# Shaping a minibinder against a DUF3010 protein

How can a small helical binder complement a surface that mixes charged side chains, hydrophobic patches and exposed loop backbone? Burying polar groups costs them their water, while covering nonpolar ones demands a matching shape. This site, on a DUF3010 domain-containing protein from Gammaproteobacteria, poses both challenges.

Target sequence: MKICGVNLTEYDANICLLDSENRRFTIPDCRVRKLTLPKDHSREDLQKFQFTFAKLMEDYKVTKVAISERMRNGKFAGSAISFKLESAIQLIADMNIEVVVLSPAQIKSALKESSMPISFRDTELKKFQESALTVAYAAHIIK

Starting binder: PDKELDDKLDAMFVKLGEIQDDEFLIKIMEFALENVEKLGKSSEATFWLSQILADHSEAREIVDEMKDAKTLEEYKKALERLYEFVKKRVQ

Backbone model:
Amino acid sequence: MKICGVNLTEYDANICLLDSENRRFTIPDCRVRKLTLPKDHSREDLQKFQFTFAKLMEDYKVTKVAISERMRNGKFAGSAISFKLESAIQLIADMNIEVVVLSPAQIKSALKESSMPISFRDTELKKFQESALTVAYAAHIIK
Amino acid sequence: PDKELDDKLDAMFVKLGEIQDDEFLIKIMEFALENVEKLGKSSEATFWLSQILADHSEAREIVDEMKDAKTLEEYKKALERLYEFVKKRVQ
């Protein structure tokens, strides 16, 4: 089962695929490390983002997307742009793709229940993908 | 590392997720700084701060410095810089 983890930062959807087969976790090769929305984005740019994301999931046979939740209040709440990206992903019409949003507490609880068998430093992922890997793993543990 | 202080820090961050209050975040960071010698390079602090501040590129870079710090002094300096960033933004 392949899960795509997503960490949203400003204009970026940072992603990491994580596959679990026979209780083994592997990081599938993925052509894309992040999808970026243009700063002065139009309706068309948002539609293209959604289509591109959905196509990426289809091409890699991903059936579940897990997004790291951000705060909604205070000076450190997620940006309006990042919530636009979250909504675009949640609204993907493909019924074969489940989309969930995991809170930091849910992620922490999953990591306490089952420690990650993959050390991030041993991967070829970029630093900006570490949170996406972590939320993808948490999504595999939470049932 | 002092387990009681680690558990208290974790609980404060959990509460922050519920109340989402900027002044409470400042209080948590002050607690972390005041106890940095006993907490050490805290995985609790780096996990929670990376989640909370993820949308802010400058803060994200400082959290990466905290994660990559090779000495407690490097970690403390990065945490102090992050604290000042948070205070400035809240004012």

All structures, and all verdicts on whether a swap helps, harms or maintains binding, are computed rather than measured. Each trial is compared with the baseline, the best design so far.

## Trial 1: D64S

Problem: What does D64S, in binder helix 4, do?

Solution: The predicted effect is neutral, so the baseline stays. Aspartate only grazes target K127, whereas serine hydrogen-bonds to it, without evident benefit.

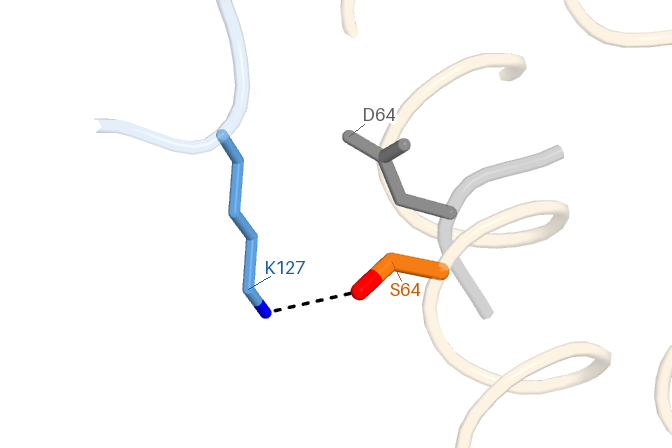
D64S beside target K127, with the old side chain gray, the new one orange and the target blue. Dashes in these pictures mark polar contacts in a single prediction; a bond that most other predictions lack is treated as absent in the text.

## Trial 2: Q20L/D55L/R89K

Problem: How does Q20L/D55L/R89K, changing two binder loops and helix 5, fare?

Solution: The modelled interaction gets far weaker, and the swaps are dropped. Leucine's side chain cannot hydrogen-bond: binder L20 lies against target M71 and N73 but forfeits glutamine's bonds to R72 and N73. Binder L55 still touches target T9 but loses aspartate's salt bridge to R70 and hydrogen bonds to E10, S79 and S82. Binder K89 keeps target F76 but releases the K75 backbone. The combined polar losses may explain the decline, though no single swap can be blamed.

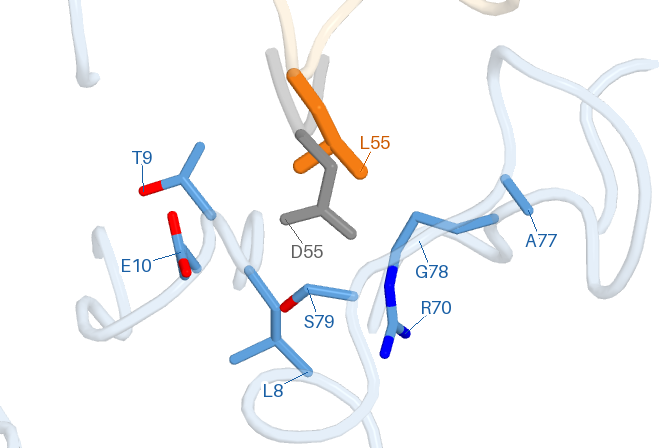
D55L among target T9, E10, R70 and S79.

## Trial 3: E44T

Problem: What follows from E44T in binder helix 3?

Solution: The predicted effect is positive, and E44T enters the baseline. Glutamate's salt bridge with target K108 gives way to threonine resting against the same lysine. Exposed ion pairs often contribute little, so a compact neighbor may suit this spot better.

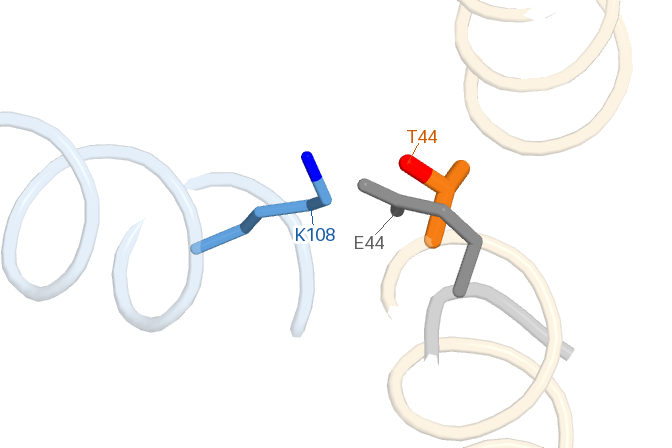
E44T next to target K108.

## Trial 4: I52V

Problem: Does I52V, in binder helix 3, change anything?

Solution: The modelled interaction holds steady, and isoleucine stays. Both side chains only brush target M71 and F76, so trimming a carbon probably sacrifices little.

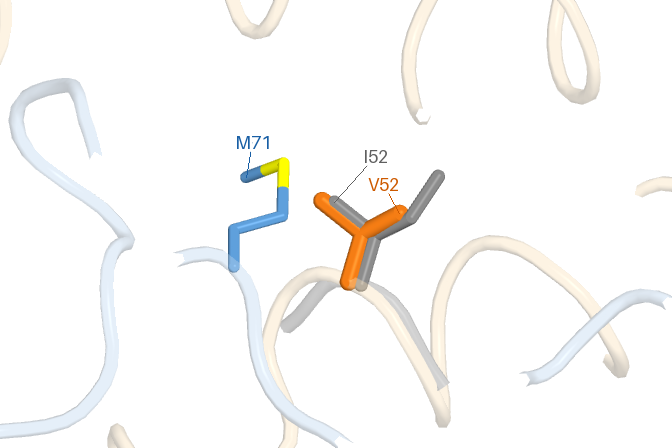
I52V near target M71.

## Trial 5: K88R

Problem: What is the effect of K88R in binder helix 5?

Solution: Predicted binding is about the same, leaving the baseline in place. Neither cationic side chain engages the target consistently, and a new contact between binder V90 and target F76 brings no clear advantage.

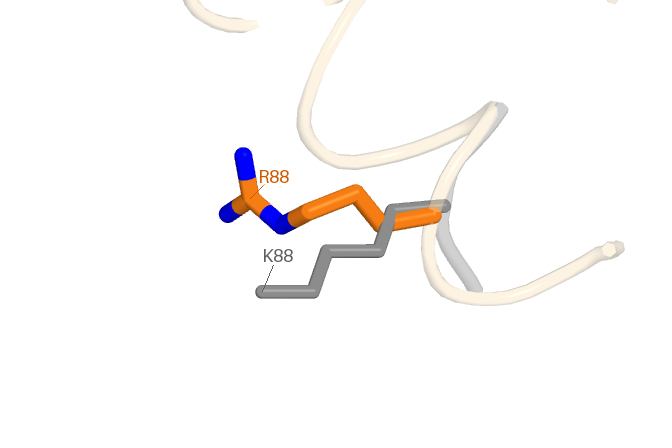
K88R, with no target residue near enough to draw.

## Trial 6: W48V

Problem: How does the design respond to W48V in helix 3?

Solution: The predicted effect is negative, so tryptophan remains. Its broad ring spans target P104, A105 and K108, while valine misses A105. Elsewhere, binder F47 leaves target P104 and binder Q20 loses its hydrogen bonds to target N73. New salt bridges from binder D6 and D7 to target lysines apparently cannot compensate.

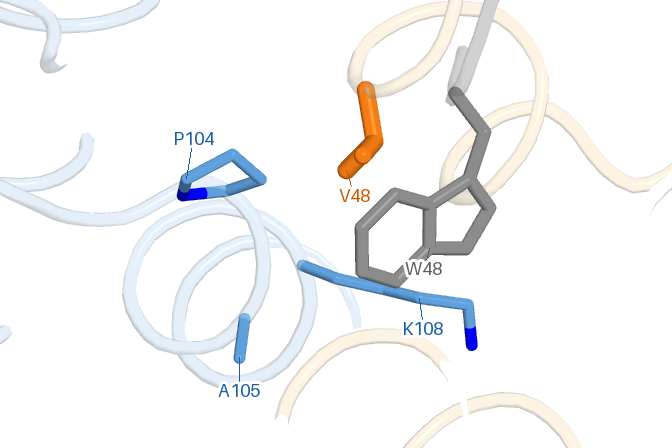
W48V facing target P104, A105 and K108.

## Trial 7: Q51E

Problem: What happens with Q51E in binder helix 3?

Solution: The modelled interaction gets stronger, and Q51E is carried forward. Glutamate preserves glutamine's contact with target P104 and adds a hydrogen bond to S131, plausibly because a carboxylate is a good partner for a hydroxyl. Binder D10 also gains a salt bridge to target K112, and binder T44 a hydrogen bond to target K108, which may contribute.

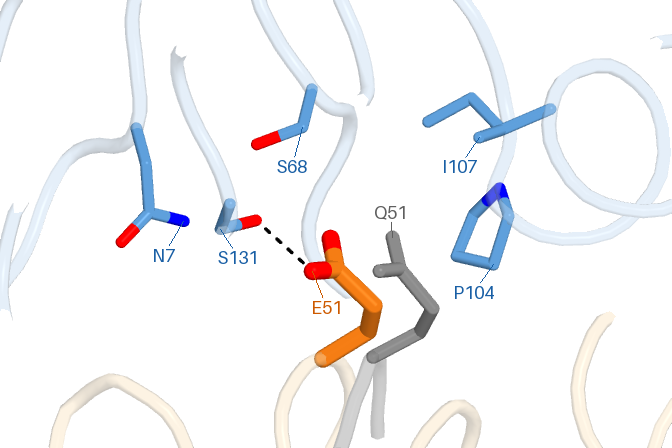
Q51E with target S68, P104, I107 and S131.

## Trial 8: H56N

Problem: Does H56N, in a binder loop, make a difference?

Solution: The predicted effect is negligible, and histidine stays. Asparagine sits against target F76 as histidine does, suggesting that this contact needs no ring on the binder's side.

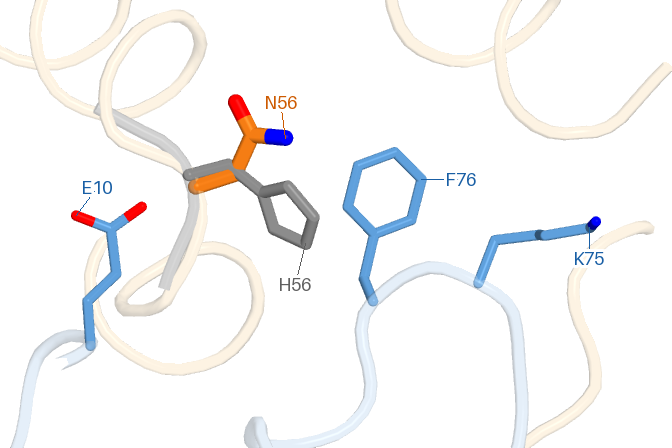
H56N near target E10, K75 and F76.

## Trial 9: L16Y/L53R/D55T

Problem: What comes of L16Y/L53R/D55T, in binder helix 1, helix 3 and the following loop?

Solution: This set weakens the modelled interaction and is discarded. Binder Y16 meets target M71 more fully, but binder R53 abandons leucine's hydrophobic contact with target F76. Binder T55 touches target E10 without aspartate's polar network, and binder E51 loses its bond to target S131. The swaps' individual shares cannot be separated.

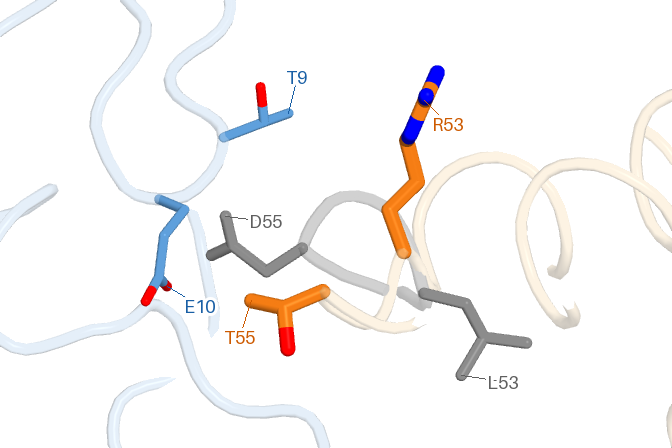
D55T and L53R near target T9 and E10, with the old binder superimposed on the new pose.

## Trial 10: D55L

Problem: How does the binder loop swap D55L fare alone?

Solution: The predicted effect is neutral, and aspartate stays. Leucine gives up hydrogen bonds to target E10, S79 and S82, and leans on R70 instead of forming a salt bridge. Perhaps those polar bonds only just repay the cost of dehydrating aspartate. The decline in trial 2 therefore seems to involve Q20L, R89K or the combination.

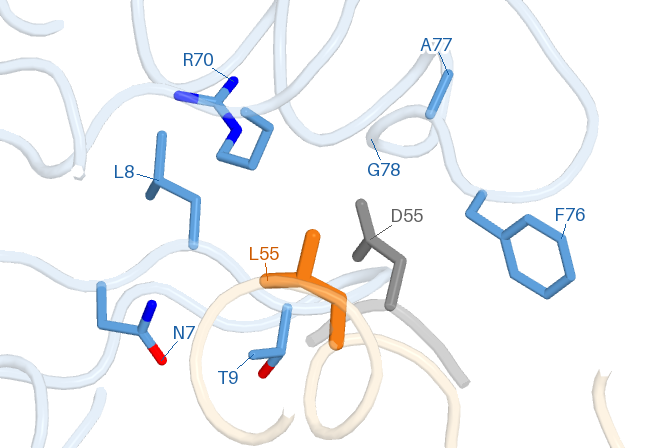
D55L among target T9, R70, F76 and G78.

## Trial 11: E51P

Problem: What does E51P do in binder helix 3?

Solution: The modelled interaction gets weaker, so glutamate is retained. Proline loses both the packing with target P104 and the bond to S131, and scarcely reaches R70. Lacking a backbone NH, it may also strain the helix.

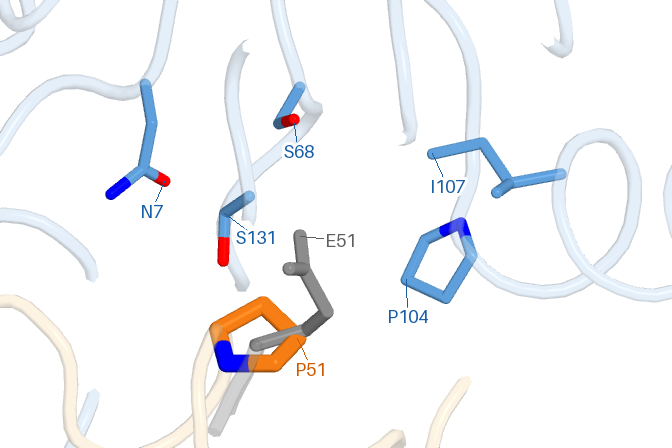
E51P with target S68, P104, I107 and S131.

## Trial 12: V14I/L16K/I52H

Problem: Where does V14I/L16K/I52H, in binder helices 1 and 3, lead?

Solution: The predicted effect is strongly negative, and the baseline stands. Binder position 14 still only skims target A105, binder K16 loses leucine's faint touch on target M71, and binder H52 presses against target M71 and P104. Meanwhile, binder Q20 loses target M71 and its bonds to the R72 and N73 backbone. Polar newcomers may unsettle the fit around this target loop, but none is tested alone.

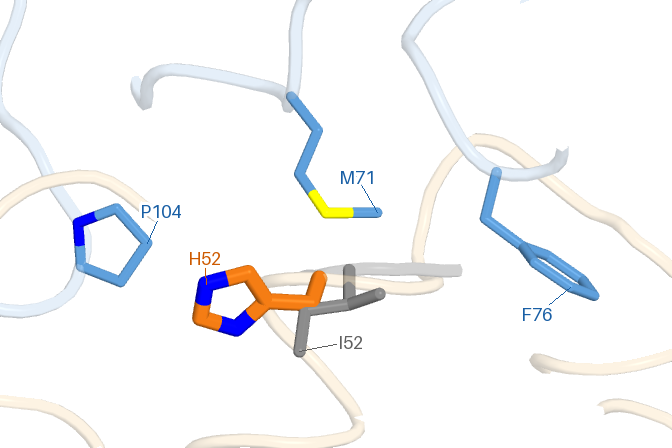
I52H among target M71, F76 and P104.

## Trial 13: W48M

Problem: How does W48M, in binder helix 3, compare?

Solution: Methionine makes the modelled interaction weaker and is not kept. It touches target P104 and K108, whereas tryptophan here covers P104 and A105. As with valine, binder F47 also leaves target P104, suggesting that the broad ring supplies a shape that hydrophobicity alone does not.

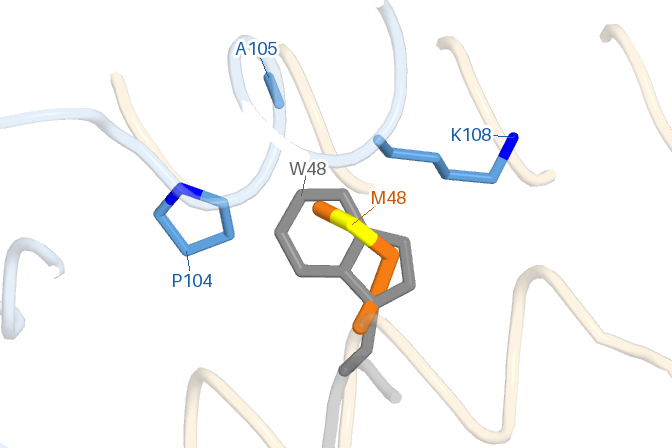
W48M facing target P104, A105 and K108.

## Trial 14: E51F/H56E/R89L

Problem: What results from E51F/H56E/R89L, in binder helix 3, the following loop and helix 5?

Solution: The predicted effect is positive, and all three swaps join the baseline. Binder F51 trades glutamate's hydrogen bond for packing across target S68, P104, I107, S131 and V135. Binder E56 and L89 both contact target F76, as their predecessors do. An aromatic ring filling a partly hydrophobic patch is a plausible explanation, although no variant isolates it.

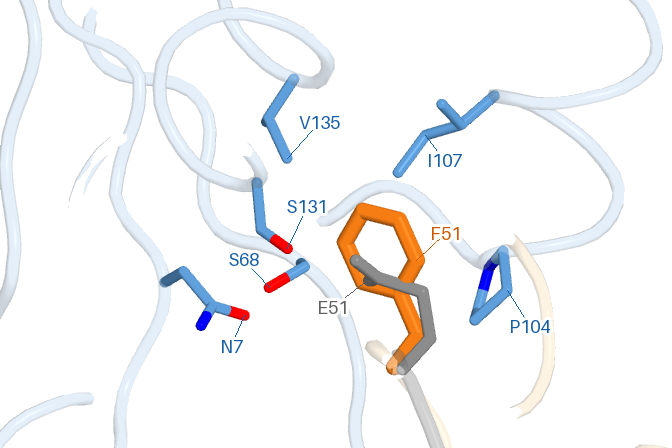
E51F amid target S68, P104, I107, S131 and V135.

## Trial 15: V14E/L16F/D55Q

Problem: What is the effect of V14E/L16F/D55Q, in binder helix 1 and a loop?

Solution: The modelled interaction gets much weaker, and the set is dropped. Binder E14 hardly meets target A105, while binder F16 settles against target M71. Binder Q55 exchanges aspartate's bonds to target E10, S79 and S82 for a bond to the L8 backbone and contact with T9. Binder F51 also loses target S68, S131 and V135, so the combination may disturb packing beyond the swapped positions.

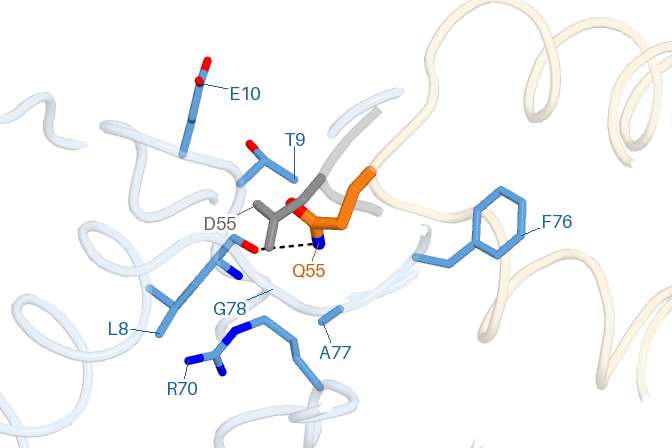
D55Q among target L8, T9, E10 and R70.

## Trial 16: E56Q

Problem: What happens with E56Q in a binder loop?

Solution: The modelled interaction is essentially unchanged, so glutamate stays. Both side chains rest on target F76, which suggests that charge matters little here.

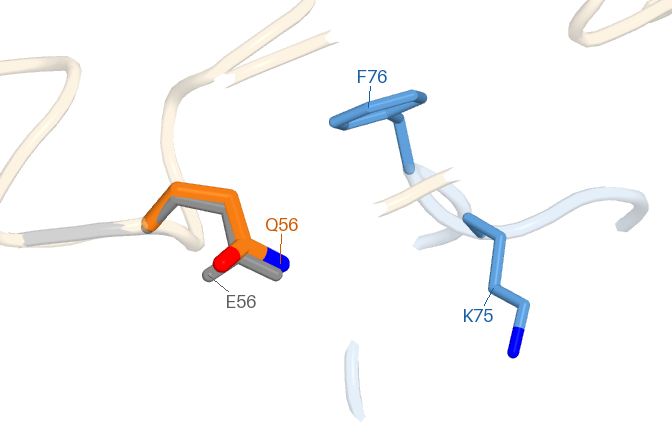
E56Q beside target K75 and F76.

## The resulting design

The best design overall carries E44T/Q51F/H56E/R89L, and its modelled interaction is far stronger than that of the starting binder.

Final binder: PDKELDDKLDAMFVKLGEIQDDEFLIKIMEFALENVEKLGKSSTATFWLSFILADESEAREIVDEMKDAKTLEEYKKALERLYEFVKKLVQ

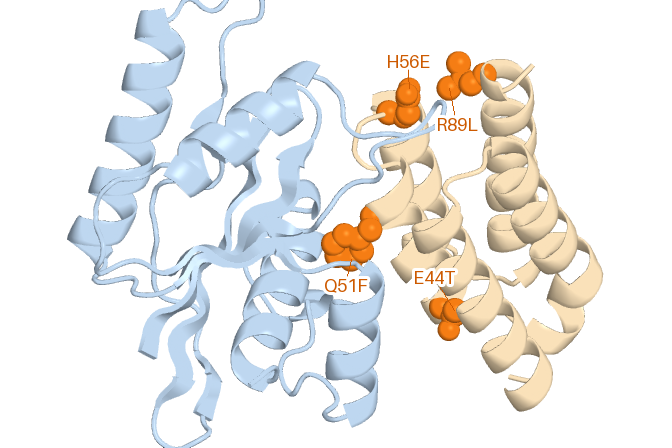
The final complex, with the target pale blue, the binder pale orange and side chains that differ from the start as orange spheres.

## What this target wants

The predictions favor an aromatic face on binder helix 3, with F47, W48 and F51 gathered around target P104. Tryptophan outperforms both smaller residues tried at binder position 48. Position 51 appears to reward reaching target S131, with glutamate or, in the best combination, phenylalanine. At binder position 44, threonine is preferred to glutamate beside target K108.

Around this core, the favored design holds target loop backbone through polar binder residues Q20 and D22, and surrounds target F76 with nonpolar binder residues L25, L53, V86, L89 and V90. Binder D10, K67 and D68 meet opposite charges. Binder position 56 tolerates several polar side chains, and D55, despite its hydrogen bonds, can become leucine with little predicted change.

The predictions argue against shrinking binder W48 or placing proline at position 51. More tentatively, since the evidence comes from grouped swaps, they disfavor disrupting binder Q20's hydrogen bonds or putting positive charges in place of binder L16 and L53.